# Side-chain changes in a minibinder against Mytilus VHL

The target is the von Hippel–Lindau protein (VHL) of the mussel Mytilus, or possibly one domain of it. Its binding site spans a helical region and neighbouring strands and loops.

Target sequence: MTEEETEADHQPKRLKSKSSMVCSFLRFVNKTSYNVDIVWINYEGHRARYRTLRPNEFVDVNTYVGHPWIFIDSDTGNRMVVQMKEVFEPTEGWKPEDNVQPQRKVYNITIPLYPLKERCLQYLSQIVKQENIEELDLPRNILTDLEDKFETFSRRNRIS

The binder is a helical protein of 92 residues.

Starting sequence: DEAKREEIEKAIQEFQEYLDEALEEIEELVEGLSPEGRRFIRRLAVRAVGEQYQSMLANIFDMFPDFDDAMKEAIDRILKDGYRQAIRELFQ

Here is the predicted structure of the unmutated complex.
């Protein structure tokens, strides 16, 4: 067990922060219409929630090259993306040369490219309370899919 | 540079493929629905497509923050043309 955590580059649990002295100065902007948790993956590979951003809010982060960050919808647990990837790692750092001040690079958090049906179900789950699903004038296959989405949401929210 | 240009072209292509797939999915998604249900689902589909257009635009502009306004407008026009066509077809 411990050998997997000490063996480096090709393990399934490479999502952890590496020791690094190379600073990276970032700004994460929530370009979604959802509340998004900005989550650092620490040196042991554990999730550490750094901040929750409301729509259009931003946070400035001082981090390091090789430190993974993930972005999670606070209500559903669904992954968001930066640069179309669920895991963001700074790969270019800032090096102090002369008296040049670091400029923060802006990264927008956006929704993954979902299939249309999946996205419509996500919208429905935000608009309709679970107890009101059967009152909708919609076919049963859509209502069943919507009920399944609420069941998935309920399981994720119990783990907090 | 050439690598960044290739990334933009790939993102634009991914958006076009998304639009094509969405137009195919909408017919399956509304199959068997009442007229009210079809209208409701089509409105959600329009919102979803519009959100993806805005997200793609934001992602492209993140890759090239140095673009001048003319370049940004050219990229926006390319995505917007595809988006507007898809919206017209989603209302059929």
């Amino acid at each position: 067990m411990t050998e997997e955590e000490t063996e480096a580059d090709h393990q399934p649990k490479r999502l952890k922060s590496k020791s690094s002295m190379v600073c990276s100065f970032l700004r994460f902007v929530n370009k979604t219409s959802y509340n998004v948790d900005i989550v650092w993956i620490n040196y042991e590979g554990h999730r550490a929630r750094y901040r929750t951003l409301r729509p259009n809010e931003f946070v400035d982060v001082n981090t390091y090259v090789g430190h993974p960050w993930i972005f999670i919808d606070s209500d559903t647990g669904n992954r968001m993306v930066v640069q179309m990837k669920e895991v963001f790692e700074p790969t270019e750092g800032w090096k102090p040369e002369d008296n040049v001040q670091p400029q923060r690079k802006v990264y927008n958090i956006t929704i993954p490219l979902y299939p249309l049906k999946e996205r419509c179900l996500q919208y429905l789950s935000q608009i309709v309370k679970q107890e009101n699903i059967e009152e909708l004038d919609l076919p049963r296959n859509i209502l069943t899919d919507l009920e399944d989405k609420f069941e998935t949401f309920s399981r994720r929210n119990r783990i907090s | 540079d050439e690598a960044k240009r290739e990334e933009i072209e790939k993102a634009i292509q991914e958006f076009q493929e998304y639009l094509d797939e969405a137009l195919e999915e909408i017919e399956e998604l509304v199959e068997g629905l009442s007229p009210e249900g079809r209208r409701f689902i089509r409105r959600l589909a329009v919102r979803a497509v519009g959100e993806q257009y805005q997200s793609m635009l934001a992602n492209i502009f993140d890759m090239f923050p140095d673009f001048d306004d003319a370049m940004k407008e050219a990229i926006d026009r390319i995505l917007k043309d595809g988006y507007r066509q898809a919206i017209r077809e989603l209302f059929q």

All structures and outcomes are computed predictions, not measurements, and real binding may differ. Each variant is made from, and compared with, the reference, meaning the best design so far. Residues belong to the binder unless identified as the target's.

1. Changing L to F at position 29, F to W at 40 and I to V at 41 gives a variant that ranks worse. In the first helix, F29 keeps the contact with target K117 and adds target C120 and I142. In the second, W40 still rests on target L124, but the shorter V41 almost loses target L138. That loss may outweigh the additions, although the changes are not separated.

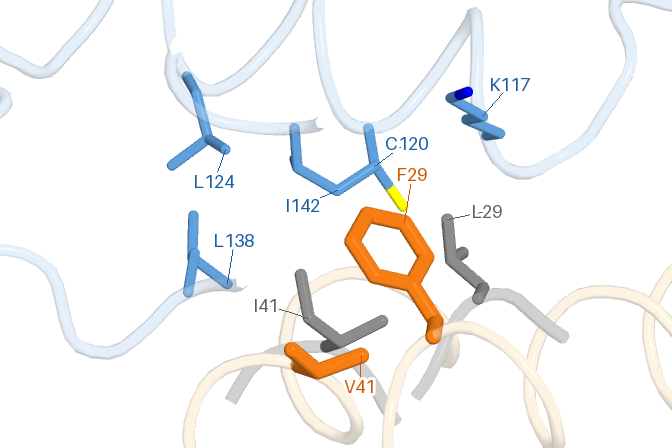
L to F at 29 and I to V at 41, with old side chains gray, new ones orange, and target K117, C120, L124, L138 and I142 blue. Throughout, dashed lines are the polar contacts of just the one model drawn; the discussion ignores those that don't recur across predictions.

2. With Y to N at position 18, A to R at 45 and Q to I at 52, predicted affinity falls sharply. The variant cannot be placed reliably on the target. In the reference, Y18 lies against target L113, A45 against target L116, and Q52 hydrogen-bonds to the backbone of target P112. Isoleucine's side chain cannot make that bond, asparagine offers less packing surface, and arginine may not fit where alanine does.

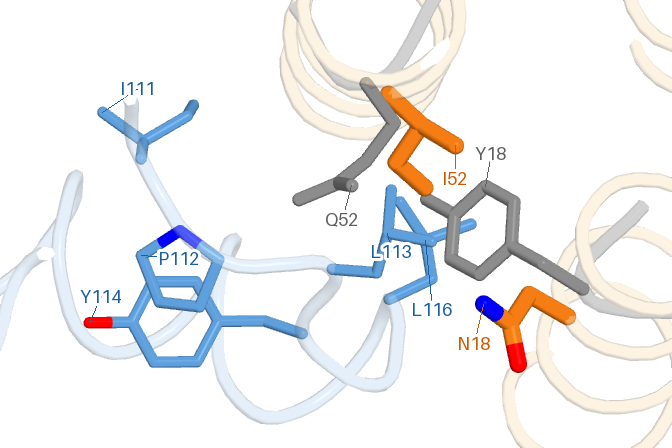
Q to I at 52 and Y to N at 18, with target P112, L113 and Y114.

3. The variant with L to I at position 33, S to Q at 34 and F to M at 40 ranks about the same. In the loop between the first two helices, I33 keeps target P139 and adds target L138, while Q34 replaces a hydrogen bond to target D137 with simple packing. M40 still covers target L124. Small gains and losses may cancel.

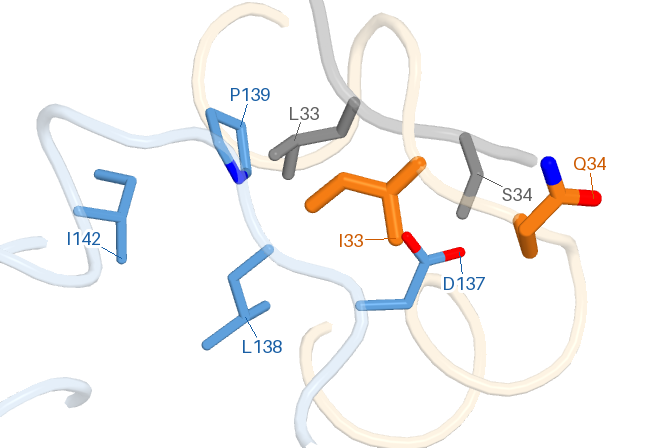
L to I at 33 and S to Q at 34, beside target D137, L138 and P139.

4. Changing A to V at position 11, L to I at 29 and L to Q at 33 lowers predicted affinity. V11 newly reaches target M84, I29 stays on target K117, and Q33 touches target L138 as well as target P139. These contacts do not explain the decline.

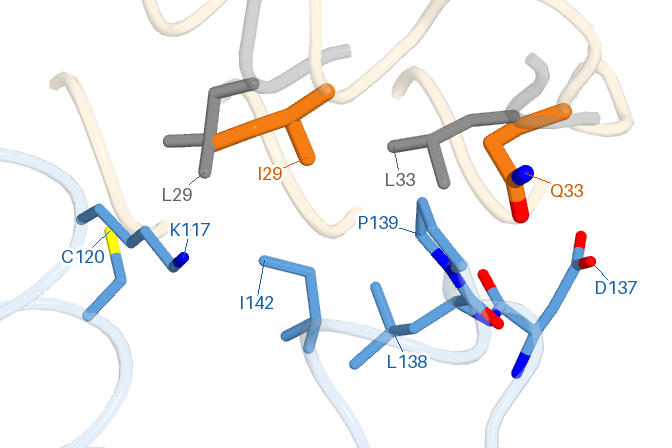
L to Q at 33 and L to I at 29, near target K117, L138 and P139.

5. A variant carrying E to Q at position 14, E to R at 25 and A to S at 58 is predicted to bind more weakly. E25, in the first helix, packs against target L116 and hydrogen-bonds to its backbone, whereas R25 makes no lasting contact. Q14 and S58 only graze the target. The likeliest cause is the lost carboxylate, which can accept hydrogen bonds from backbone amides as arginine's side chain cannot.

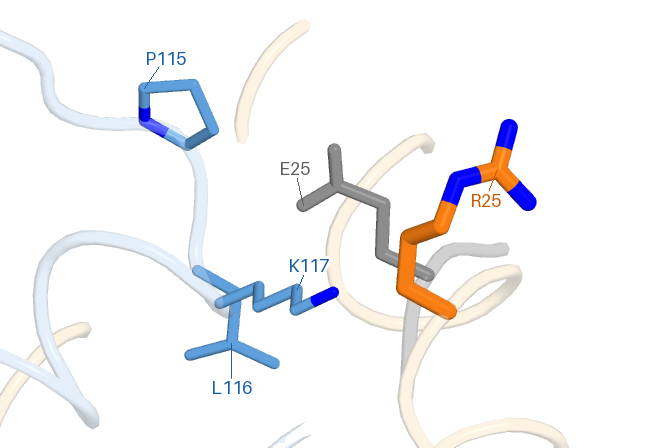
E to R at 25, with target P115, L116 and K117.

6. Together, I to T at position 26, L to R at 29 and E to L at 51 rank far worse. No dependable bound structure emerges, so any explanation rests on the reference. There, I26 meets target L116, L29 meets target K117, and E51 forms a salt bridge with target R119 and a hydrogen bond with target Y123. Leucine at 51 can make neither bond, and R29 would bring positive charge toward a lysine.

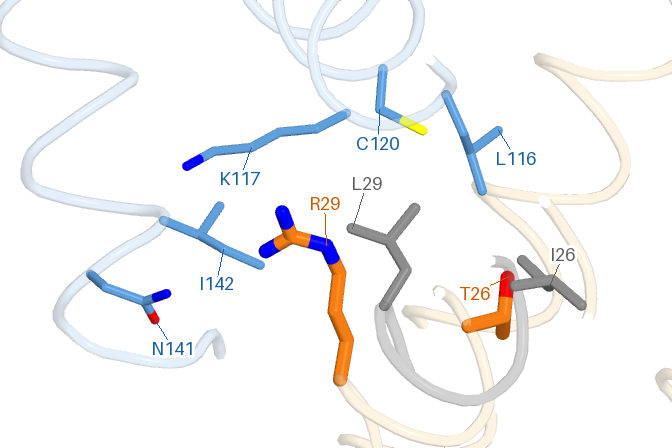
L to R at 29 and I to T at 26, near target L116, K117 and I142.

7. With A to S at position 22, V to T at 30 and L to T at 33, predicted affinity rises, and this variant becomes the reference. S22 rests on target L116 as alanine did, and T30 now brushes target P139. T33 keeps target P139 and adds target L138, while L29 gains target I142. A compact, partly polar residue may suit this loop, but similar gains accompany I33 in variant 3 without benefit, so the explanation is incomplete.

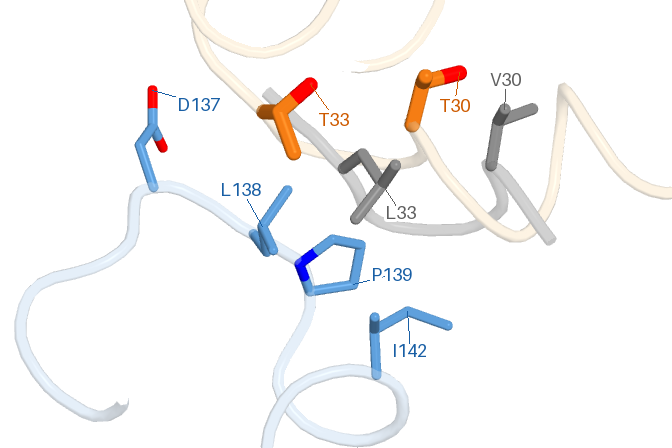
L to T at 33 and V to T at 30, with target D137, L138, P139 and I142.

8. Changing E to L at position 14, L to N at 29 and N to F at 59 makes the design rank far worse. L14 settles on target L113. N29 hydrogen-bonds to target K117 and N141 but gives up leucine's contact with target L116. F59 lies against target Q83 and M84, without asparagine's hydrogen bond to target T110. The binder's loop also loses contacts with target D137 and L138. The new polar bonds apparently fail to repay these losses.

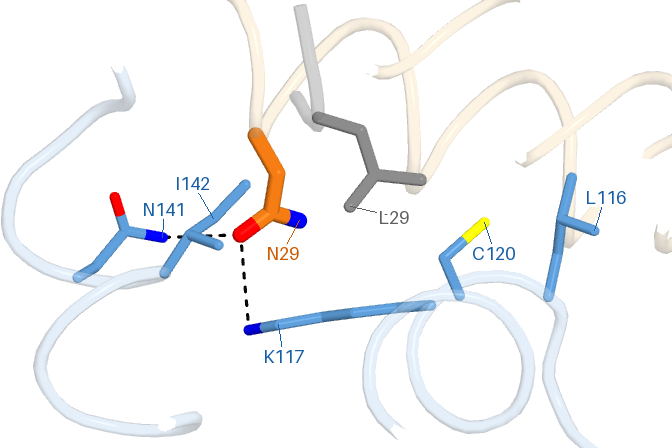
L to N at 29, among target L116, K117, N141 and I142.

9. With E to A at position 28, L to I at 29 and I to F at 41, predicted affinity falls. A28 gives up a salt bridge to target K117 and a hydrogen bond to target N141, and I29 loses target L116 and I142. F41 extends beyond target L138 to target C120 and L124, seemingly too little to offset the losses in the first helix.

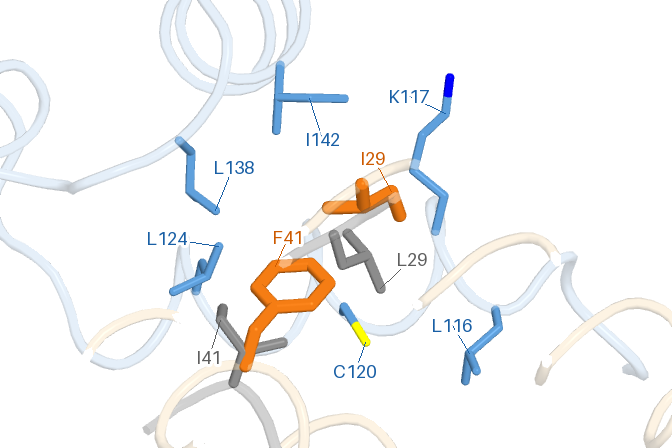
L to I at 29 and I to F at 41, with target K117, C120, L124 and L138.

10. The variant with E to L at position 25, R to V at 47 and S to W at 55 ranks far worse. Its placement on the target is uncertain. Leucine cannot keep the hydrogen bonds from E25 to the backbone of target L116 and K117, and valine may fall short of target Y123, which R47 reaches. Tryptophan may crowd target T110 and I111, which S55 only skims.

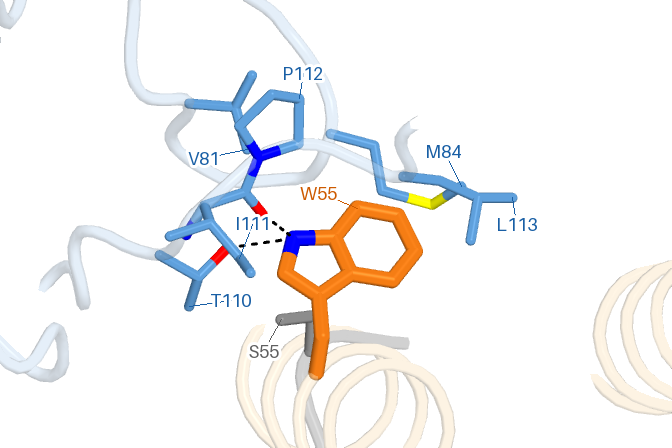
S to W at 55, near target M84, T110 and I111.

11. Changing E to D at position 25, A to I at 58 and Q to E at 85 gives a variant predicted to bind more tightly, which becomes the reference. The shorter D25 retains both backbone hydrogen bonds and also packs against target L116 and K117. In the second helix, I58 lies on target K31, N108 and T110, where alanine makes only slight contact. Position 85, in the third helix, stays off the target. Closer packing at 25, 58 or both probably accounts for the gain.

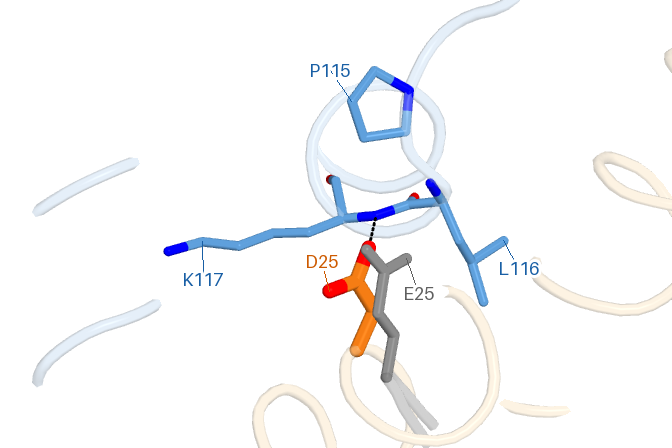
E to D at 25, beside target P115, L116 and K117.

12. With Y to H at position 18, E to A at 31 and Q to R at 54, predicted affinity is essentially unchanged. H18 keeps its ring on target L113 and trades packing on target Y114 and P115 for a hydrogen bond to the backbone of target Y114, perhaps an even exchange. Position 31 remains at the fringe of target P139, and 54 makes no lasting contact.

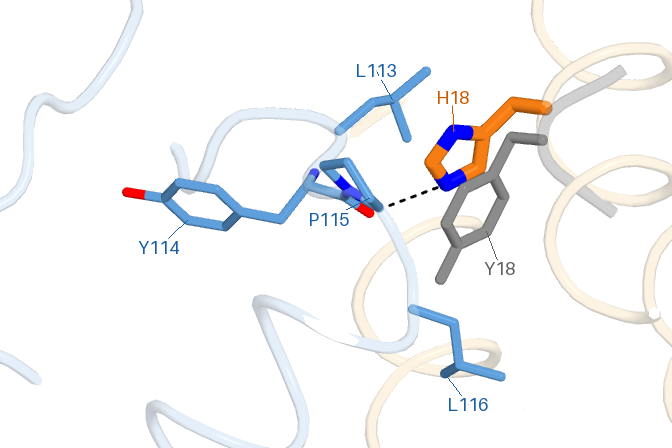
Y to H at 18, with target L113, Y114 and P115.

13. A variant carrying E to L at position 14, E to A at 31 and S to A at 55 ranks better and becomes the reference. L14 still grazes target M84 and L113, A31 grazes target P139, and A55 stays on target T110. M63 gains target M84, but the contacts explain little. Alanine's greater preference for helices, or less polarity beside hydrophobic target residues, may help.

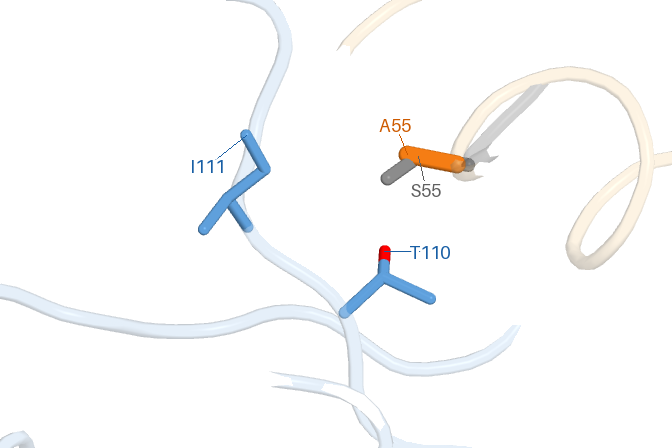
S to A at 55, beside target T110 and I111.

14. After changing L to S at position 44, Q to G at 52 and M to I at 63, all in the second helix, predicted affinity falls steeply. S44 keeps target Y123 but loses target L124. G52 loses the hydrogen bond to the backbone of target P112 and most contact with target L113, and glycine may also loosen the helix. I63 retains target Q83 and M84, making the other two changes the likelier causes.

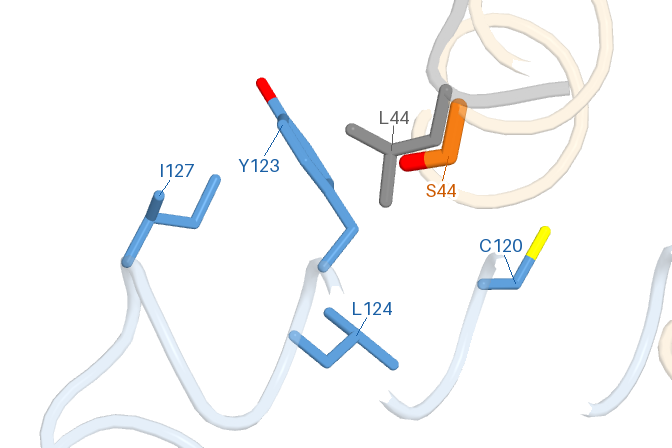
L to S at 44, with target C120, Y123, L124 and I127.

15. Changing S to A at position 22, A to Q at 31 and A to I at 55 leaves the ranking about level, and the reference stays. A22 and Q31 preserve the earlier contacts, while I55 adds target I111 to target T110. Position 55 apparently has room for isoleucine, without clear benefit.

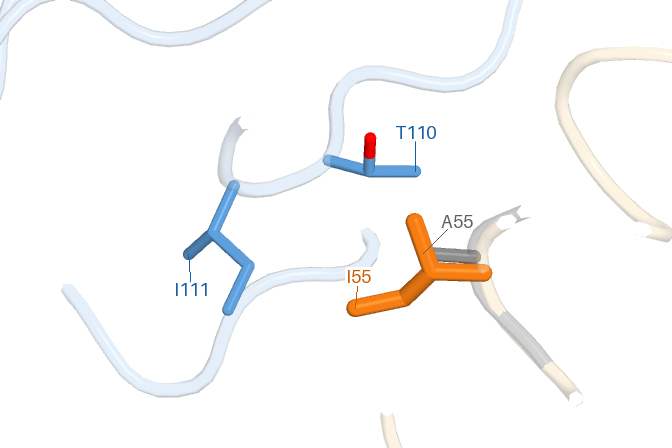
A to I at 55, beside target T110 and I111.

Variant 13 is the best design overall and ranks far better than the start. It combines the changes of variants 7, 11 and 13.

Final sequence: DEAKREEIEKAIQLFQEYLDESLEDIEELTAGTSPEGRRFIRRLAVRAVGEQYQAMLINIFDMFPDFDDAMKEAIDRILKDGYREAIRELFQ

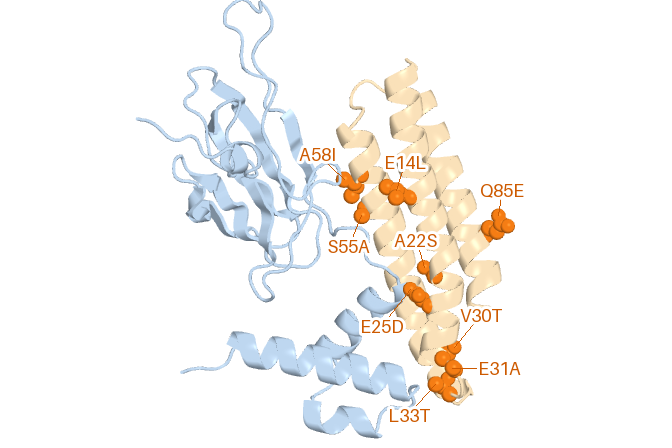
The final complex, with the target pale blue, the binder pale orange, and side chains that differ from the start as orange spheres.

Because every change comes in a group, preferences at single positions are inferences. The predictions favor two helices that cover the target's hydrophobic residues: a ring at 18 against target L113, small residues at 22 and 45 beside target L116, leucine at 29 by target K117 and I142, and nonpolar side chains at 40, 41 and 44 over target Y123, L124 and L138. They also favor threonine at loop position 33, and alanine or isoleucine at 55 with isoleucine at 58 along the strand region near target T110.

The favored polar groups have specific partners: a carboxylate at 25 for the backbone of target L116 and K117, E28 for target K117 and N141, E51 for target R119 and Y123, Q52 for the backbone of target P112, and N59 for target T110. D62, never varied, bonds to target N108. The predictions disfavor variants that remove these bonds, replace leucine at 29 or 44, or put very large side chains at 45 or 55.